# A Nanobody Interface with Arsenate Reductase

A surface that mixes charged and nonpolar groups poses a double problem: a binder must exclude water from the oily patches while leaving each charge either solvated or suitably paired. This site on arsenate reductase from Bacteroidota presented such a mixture, with isoleucines lying among lysines, arginines and acidic residues.

Target sequence: MKIEQPLLQIYHNTHCSKSRECLAFLKKEHLPIEIIDYLKNPPTVAQIKDLLHKLGIKPLELVRKKEAIWKEVGSDSLSEEQIIELLHQYPKLIERPILIQGDKAIIARPLSIAQDWLKEQK

The binder was a nanobody (VHH) of 125 residues.

Starting sequence: EVQLVESGGGVVQPGGSLRLSCAASGFTDFIGFMYWYRQAAGIERELIASILSASYTFYVDSVKGRFTISRDNSENTMYLQMNSLRAEDTGLYYCAKENPDAPDDAVNLEDSLYWGQGTLVTVSS

Backbone model:
């Protein structure tokens, strides 16, 4: 009897060197992976809530505050629900890359974090 | 002006403990990833721990169960509690924080971080 691991997913941004580095590592290791181009197919509010749960973080902690749009429409004083809506509306705000497997997720910055995390999962 | 200053290094015997501090100044907010790296003589700097929040921390295998990373945002300070120290933990310990002005396409992470000057930890009998 074998227990198969859930499919590994990556929230990937082709313009981000850290995301490209992570994906290249996964491919070199021949790991089956689903690539989520979250900028072209933005996650729904429900998917963002699920992601935050798997990461174990608050919505503000997922935000890339350096983005110009955050400087225009964002604030640290927004409610969590408002921040989740901004992450949905402006998926460029989502920190990346993110690895997801089953009920767990990590933000893979730097790559060595992903390497250690994947070893723990067999 | 952004500045990270480590303190708390010193000489201890194997099995001993140290608490490192990283005081940050010049940031408009103290949110985002922070890191502890270490560098032993003659080898590359290696990540040992990272923290986003009290509930989101990460450790490399060699320090799990012995080291604890934490942060106090009201004091703009990150900590590393190091217990059960071993000779192989000897090295220069750096704190680092993501540089918001670093380009997204930087070749390596180290170019995208602000770095402290390091604090020396020596574990020897």
């Amino acid at each position: 009897m074998k227990i198969e691991q859930p499919l590994l997913q990556i929230y990937h941004n082709t313009h981000c060197s850290k995301s490209r580095e992570c994906l290249a590592f996964l491919k070199k290791e021949h790991l089956p992976i689903e690539i989520i181009d979250y900028l072209k197919n933005p996650p729904t509010v429900a998917q963002i809530k699920d992601l935050l749960h798997k990461l174990g973080i608050k919505p503000l902690e997922l935000v890339r505050k350096k983005e110009a749009i955050w400087k225009e429409v964002g604030s640290d004083s927004l409610s969590e629900e408002q921040i989740i809506e901004l992450l949905h509306q402006y998926p460029k705000l989502i920190e990346r890359p993110i690895l997801i497997q089953g009920d767990k997720a990590i933000i893979a910055r730097p790559l060595s974090i992903a390497q250690d995390w994947l070893k723990e999962q067999k | 002006e952004v500045q990270l200053v480590e303190s708390g290094g010193g000489v201890v015997q194997p099995g001993g403990s140290l608490r490192l501090s990283c005081a940050a100044s010049g940031f408009t907010d103290f949110i985002g990833f922070m890191y502890w790296y270490r560098q032993a003589a003659g080898i590359e700097r290696e990540l040992i721990a990272s923290i986003l929040s009290a509930s989101y921390t990460f450790y490399v295998d060699s320090v799990k169960g012995r080291f604890t990373i934490s942060r106090d945002n009201s004091e703009n300070t990150m900590y590393l509690q190091m217990n059960s120290l071993r000779a192989e933990d000897t090295g220069l310990y750096y704190c680092a924080k993501e540089n918001p002005d670093a380009p997204d396409d930087a070749v390596n992470l180290e170019d995208s971080l602000y770095w402290g000057q390091g604090t020396l930890v020596t574990v020897s009998s």

All structures and binding changes described here were predicted by computation, and none was observed in an experiment. Each variant was made from the best design so far and ranked against it. Residues are numbered sequentially along each chain, not by an antibody convention.

## The CDR1 and CDR3 loops

The first design carried D29→P + D105→K. Binder D29, in CDR1, had grazed target K65, and D105, in CDR3, had lightly touched target S17 and R20. The pair sharply lowered predicted affinity, and no reliable bound pose emerged. Removing acids near basic target residues may have cost attraction, or proline may have distorted its loop, but the two mutations could not be judged separately.

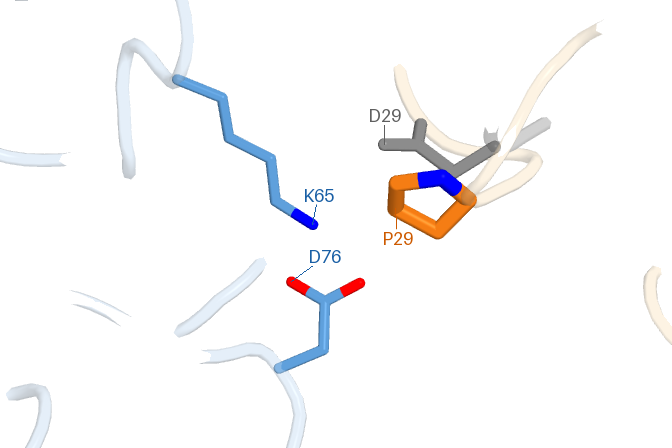
Binder D29→P is shown near target K65 and D76, with the old side chain gray, the new one orange and target residues blue. Throughout, dashed lines are the polar contacts of just the one model drawn; the discussion ignores those that don't recur across predictions.

F33→S replaced a CDR1 ring that had rested against target I107. The predicted affinity fell far short of that of the starting design. The variant could not be placed confidently on the target, probably because small, polar serine lacked the nonpolar bulk needed here.

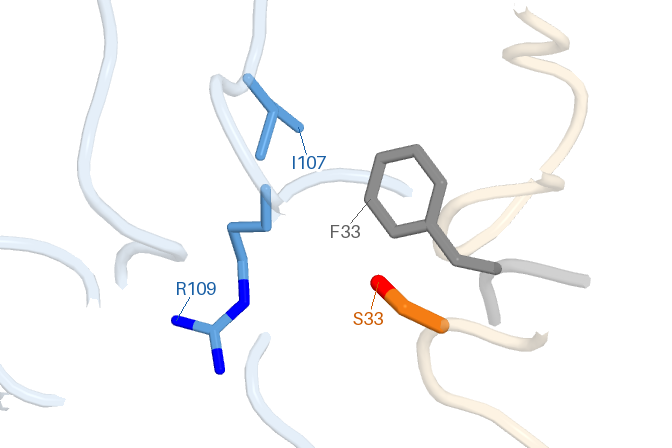
Binder F33→S is shown with target I107 and R109.

F33→Y + L109→S altered the same ring along with a CDR3 leucine that had lain against target K18 and P110. In the modelled complex, this variant bound about as favorably as the starting design, which was retained. Y33 still met target I107, while S109 kept target K18, lost P110 and hydrogen-bonded to E21. The new polar bonding may have offset the lost packing.

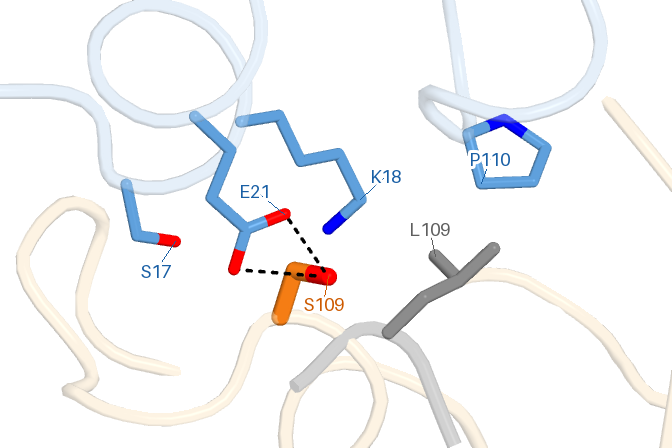
Binder L109→S is shown with target S17, K18, E21 and P110.

## The CDR2 face and the CDR3 contacts

L52→I + F58→W changed CDR2, where L52 had touched target I57 and E61, and F58 had covered target I113 and D116. The mutations left the nanobody a weaker binder by prediction, without a well-defined pose. Either the altered branching of isoleucine or the larger ring of tryptophan could have disturbed the fit.

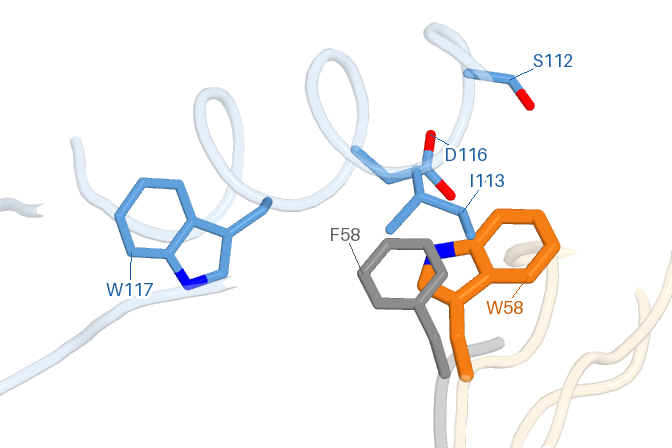
Binder F58→W is shown with target S112, I113, D116 and W117.

E98→M + A106→L lay in CDR3. Binder E98 had formed a salt bridge with target R109 while sitting near target E95, and the backbone of A106 had hydrogen-bonded to target S17. Together the mutations greatly reduced computed affinity, and the pose became uncertain. Methionine could not supply the salt bridge, and leucine may have crowded the backbone contact.

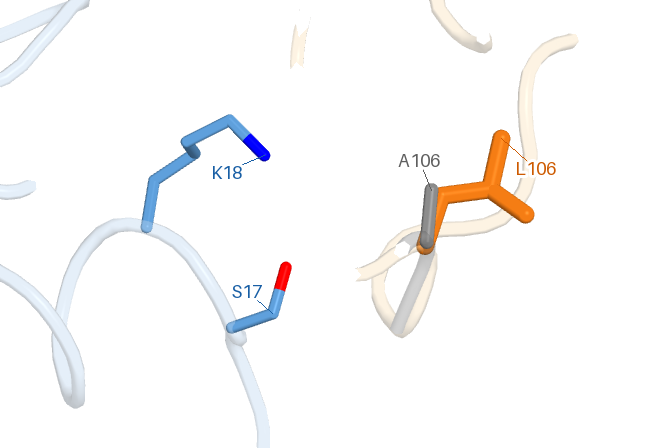
Binder A106→L is shown with target S17 and K18.

F58→Y + L109→D revisited the ring lying on target I113 and D116 and the leucine beside target K18 and P110. The predicted affinity exceeded that of the starting design, and both mutations were carried forward. Y58 preserved the packing and added a hydrogen bond to target D116, while D109 formed a salt bridge with target K18. Elsewhere, binder I31 gained contact with target L60. Both new side chains gave a target charge a polar partner, so either could have contributed.

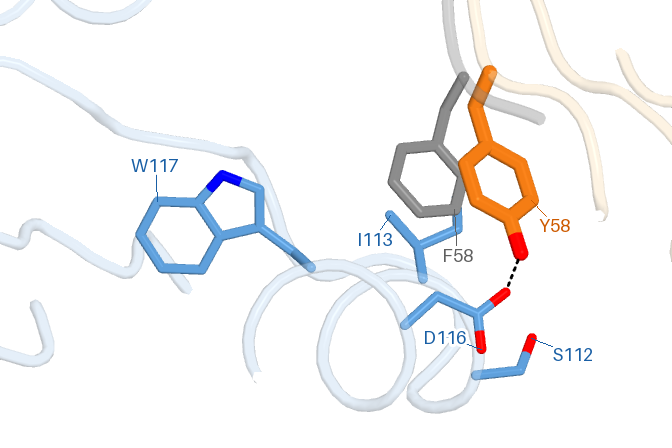
Binder F58→Y is shown with target S112, I113, D116 and W117.

Y56→R + Y58→N replaced both that new tyrosine and binder Y56, which had nestled against target L55 and I57 and hydrogen-bonded to the backbone of target I107. In the modelled complex, the variant bound far less favorably than the best design so far. No dependable pose was found, suggesting that these polar side chains could not stand in for the rings on a largely nonpolar surface.

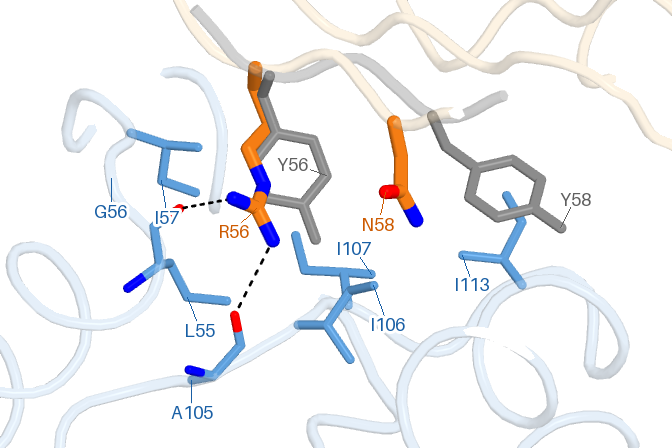
Binder Y56→R + Y58→N is shown with target L55, I57, I106, I107 and I113.

In S55→F + P100→Q, the CDR2 serine had hydrogen-bonded to the backbone of target G56, and the CDR3 proline had only brushed target K66. The result was predicted to be a much weaker binder. The pose shifted, F55 found no lasting partner, and Q100 merely skimmed target K65 and K66. The lost hydrogen bond, the added bulk or a loosened CDR3 might each have been responsible.

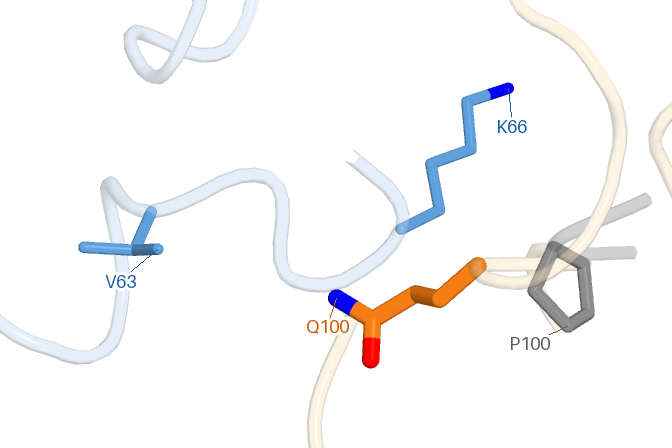
Binder P100→Q is shown with target V63 and K66.

## The target helix at I113 and D116

Y58→I changed only the tyrosine that had lain along target I113 and bonded to target D116. It lowered predicted affinity. I58 retained target I113 but lost D116, and binder I31 parted from target L60. The shorter side chain apparently gave up contact without gaining any in return.

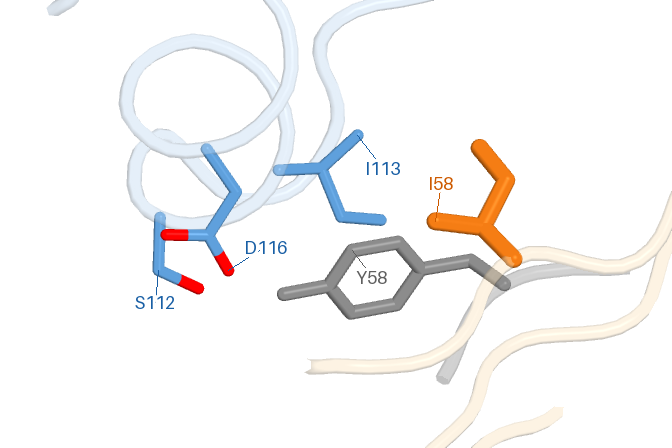
Binder Y58→I is shown with target S112, I113 and D116.

Y58→V put valine in place of the same tyrosine, opposite target I113 and D116. Its computed affinity trailed that of the best design so far. V58 touched only target I113, and a new contact between binder Y35 and target R109 did not make up the difference. Short, β-branched residues seemed to lack the reach for this helix.

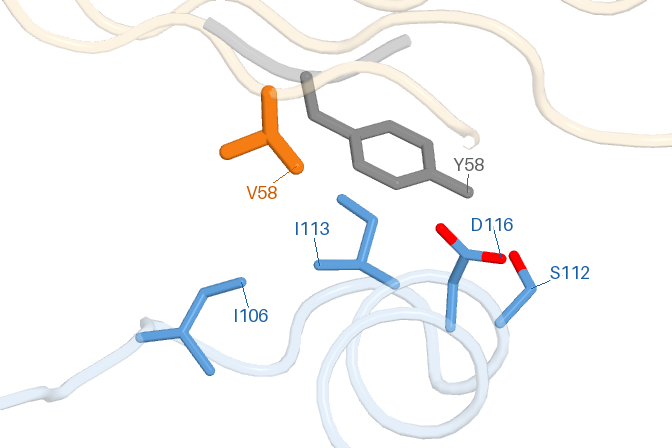
Binder Y58→V is shown with target I106, S112, I113 and D116.

## The surface around target E61 and K65

I31→D introduced an acid into CDR1 where isoleucine had leaned on target L60 and K65. In the modelled complex, the variant bound more favorably than the best design so far, and D31 was kept alongside Y58 and D109. The aspartate formed a salt bridge with target K65. That pairing presumably outweighed both the lost packing and the repulsion from nearby target D76.

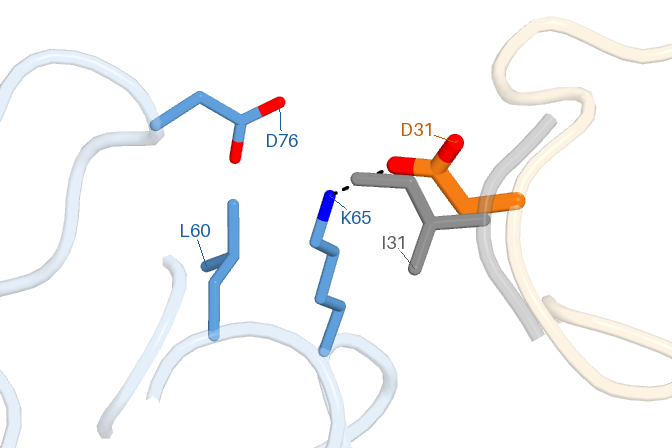
Binder I31→D is shown with target L60, K65 and D76.

S53→N enlarged a CDR2 residue that had touched and hydrogen-bonded to target E61. It left the nanobody a far weaker binder in the prediction. N53 nevertheless kept both interactions, and the only other change noted was that binder D109 approached the like charge of target E21. These contacts did not readily explain so large a loss.

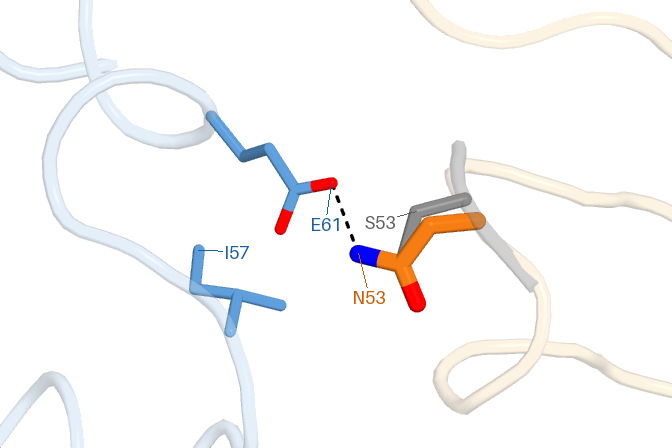
Binder S53→N is shown with target I57 and E61.

## The nonpolar patch and the basic cluster

F33→L + Y58→K exchanged the ring on target I107 and the tyrosine on target I113 and D116. The pair raised predicted affinity, and both mutations were retained. L33 now lay against target R109, and K58 against target I106 and I113, with no salt bridge to D116 evident. Binder Y35 gained packing with target R109, as did binder Y56 with target I107. Lysine's long hydrocarbon stem may have supplied the reach that isoleucine and valine lacked, although neither mutation was tested alone.

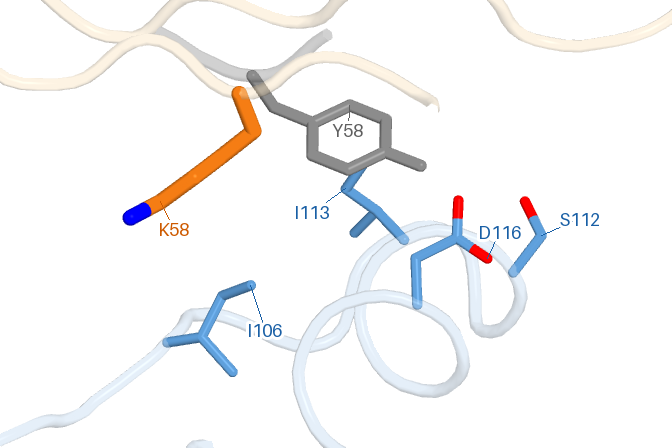
Binder Y58→K is shown with target I106, S112, I113 and D116.

In Y59→M + D104→W, the CDR2 tyrosine had made glancing contact with target I113. Binder D104, in CDR3, had formed salt bridges with target R64, K66 and R96 and a backbone hydrogen bond with target S17, while lying near target E67. The predicted affinity fell far below that of the best design so far. M59 remained peripheral, whereas W104 lay against target R64, E67 and K92 and hydrogen-bonded to E67. Binder Y35 also lost its bond to the backbone of target R109. Depriving the basic cluster of its countercharge was the likeliest cause, though the pair left this unproven.

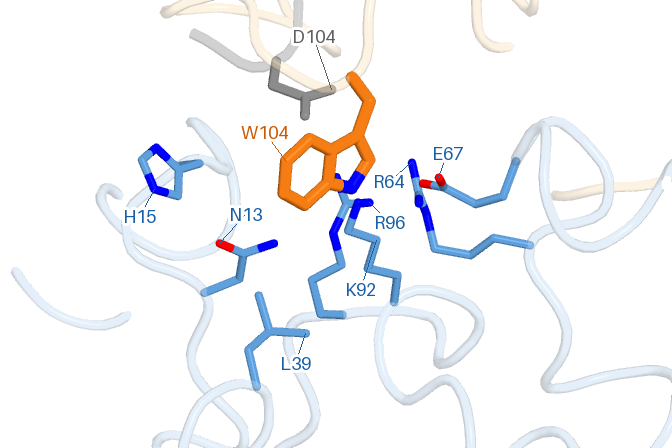
Binder D104→W is shown near target R64, E67, K92 and R96, with the old binder laid onto the new pose.

Y56→H altered the CDR2 tyrosine that had contacted target I57 and I107 and hydrogen-bonded to the latter's backbone. In the modelled complex, this variant bound much less favorably than the best design so far, and its placement was unresolved. Histidine, shorter and more polar, probably could not provide both the packing and the backbone bond.

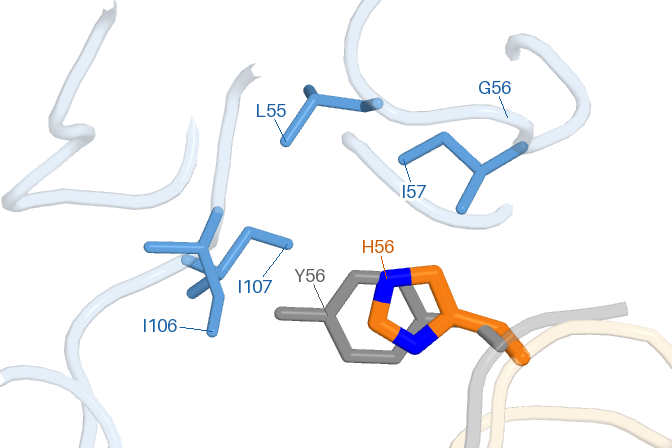
Binder Y56→H is shown with target L55, G56, I57, I106 and I107.

## The assembled interface

The best design overall carried I31→D + F33→L + F58→K + L109→D. It ranked far above the start in predicted binding, and its interface was modelled with confidence.

Final sequence: EVQLVESGGGVVQPGGSLRLSCAASGFTDFDGLMYWYRQAAGIERELIASILSASYTKYVDSVKGRFTISRDNSENTMYLQMNSLRAEDTGLYYCAKENPDAPDDAVNDEDSLYWGQGTLVTVSS

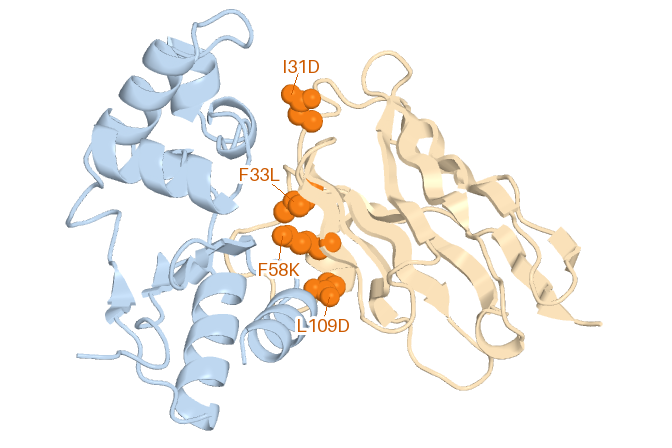
The final complex is shown with the target pale blue, the binder pale orange and the side chains that differ from the start as orange spheres.

## What this target wants from a binder

The predictions favored acidic binder residues opposite the target's basic loops: D29 and D31 at target K65, E98 at target R109, and D104 among target R64, K66 and R96. Binder D109 was less certain, since its salt bridge was absent from the final model.

On the nonpolar surface, they favored tyrosine at binder position 56, a sizeable hydrophobic residue at 33, and a long side chain at 58, either tyrosine or, together with L33, lysine. Binder Y35, L47 and L52 supplied further packing, and the small serines S53 and S55 hydrogen-bonded to target E61 and G56, respectively.

Single mutations argued against serine at binder position 33, asparagine at 53, histidine at 56, and isoleucine or valine at 58. Paired mutations cautioned, less directly, against adding bulk at 55 or 106 and against removing the acids that faced the target's lysines and arginines.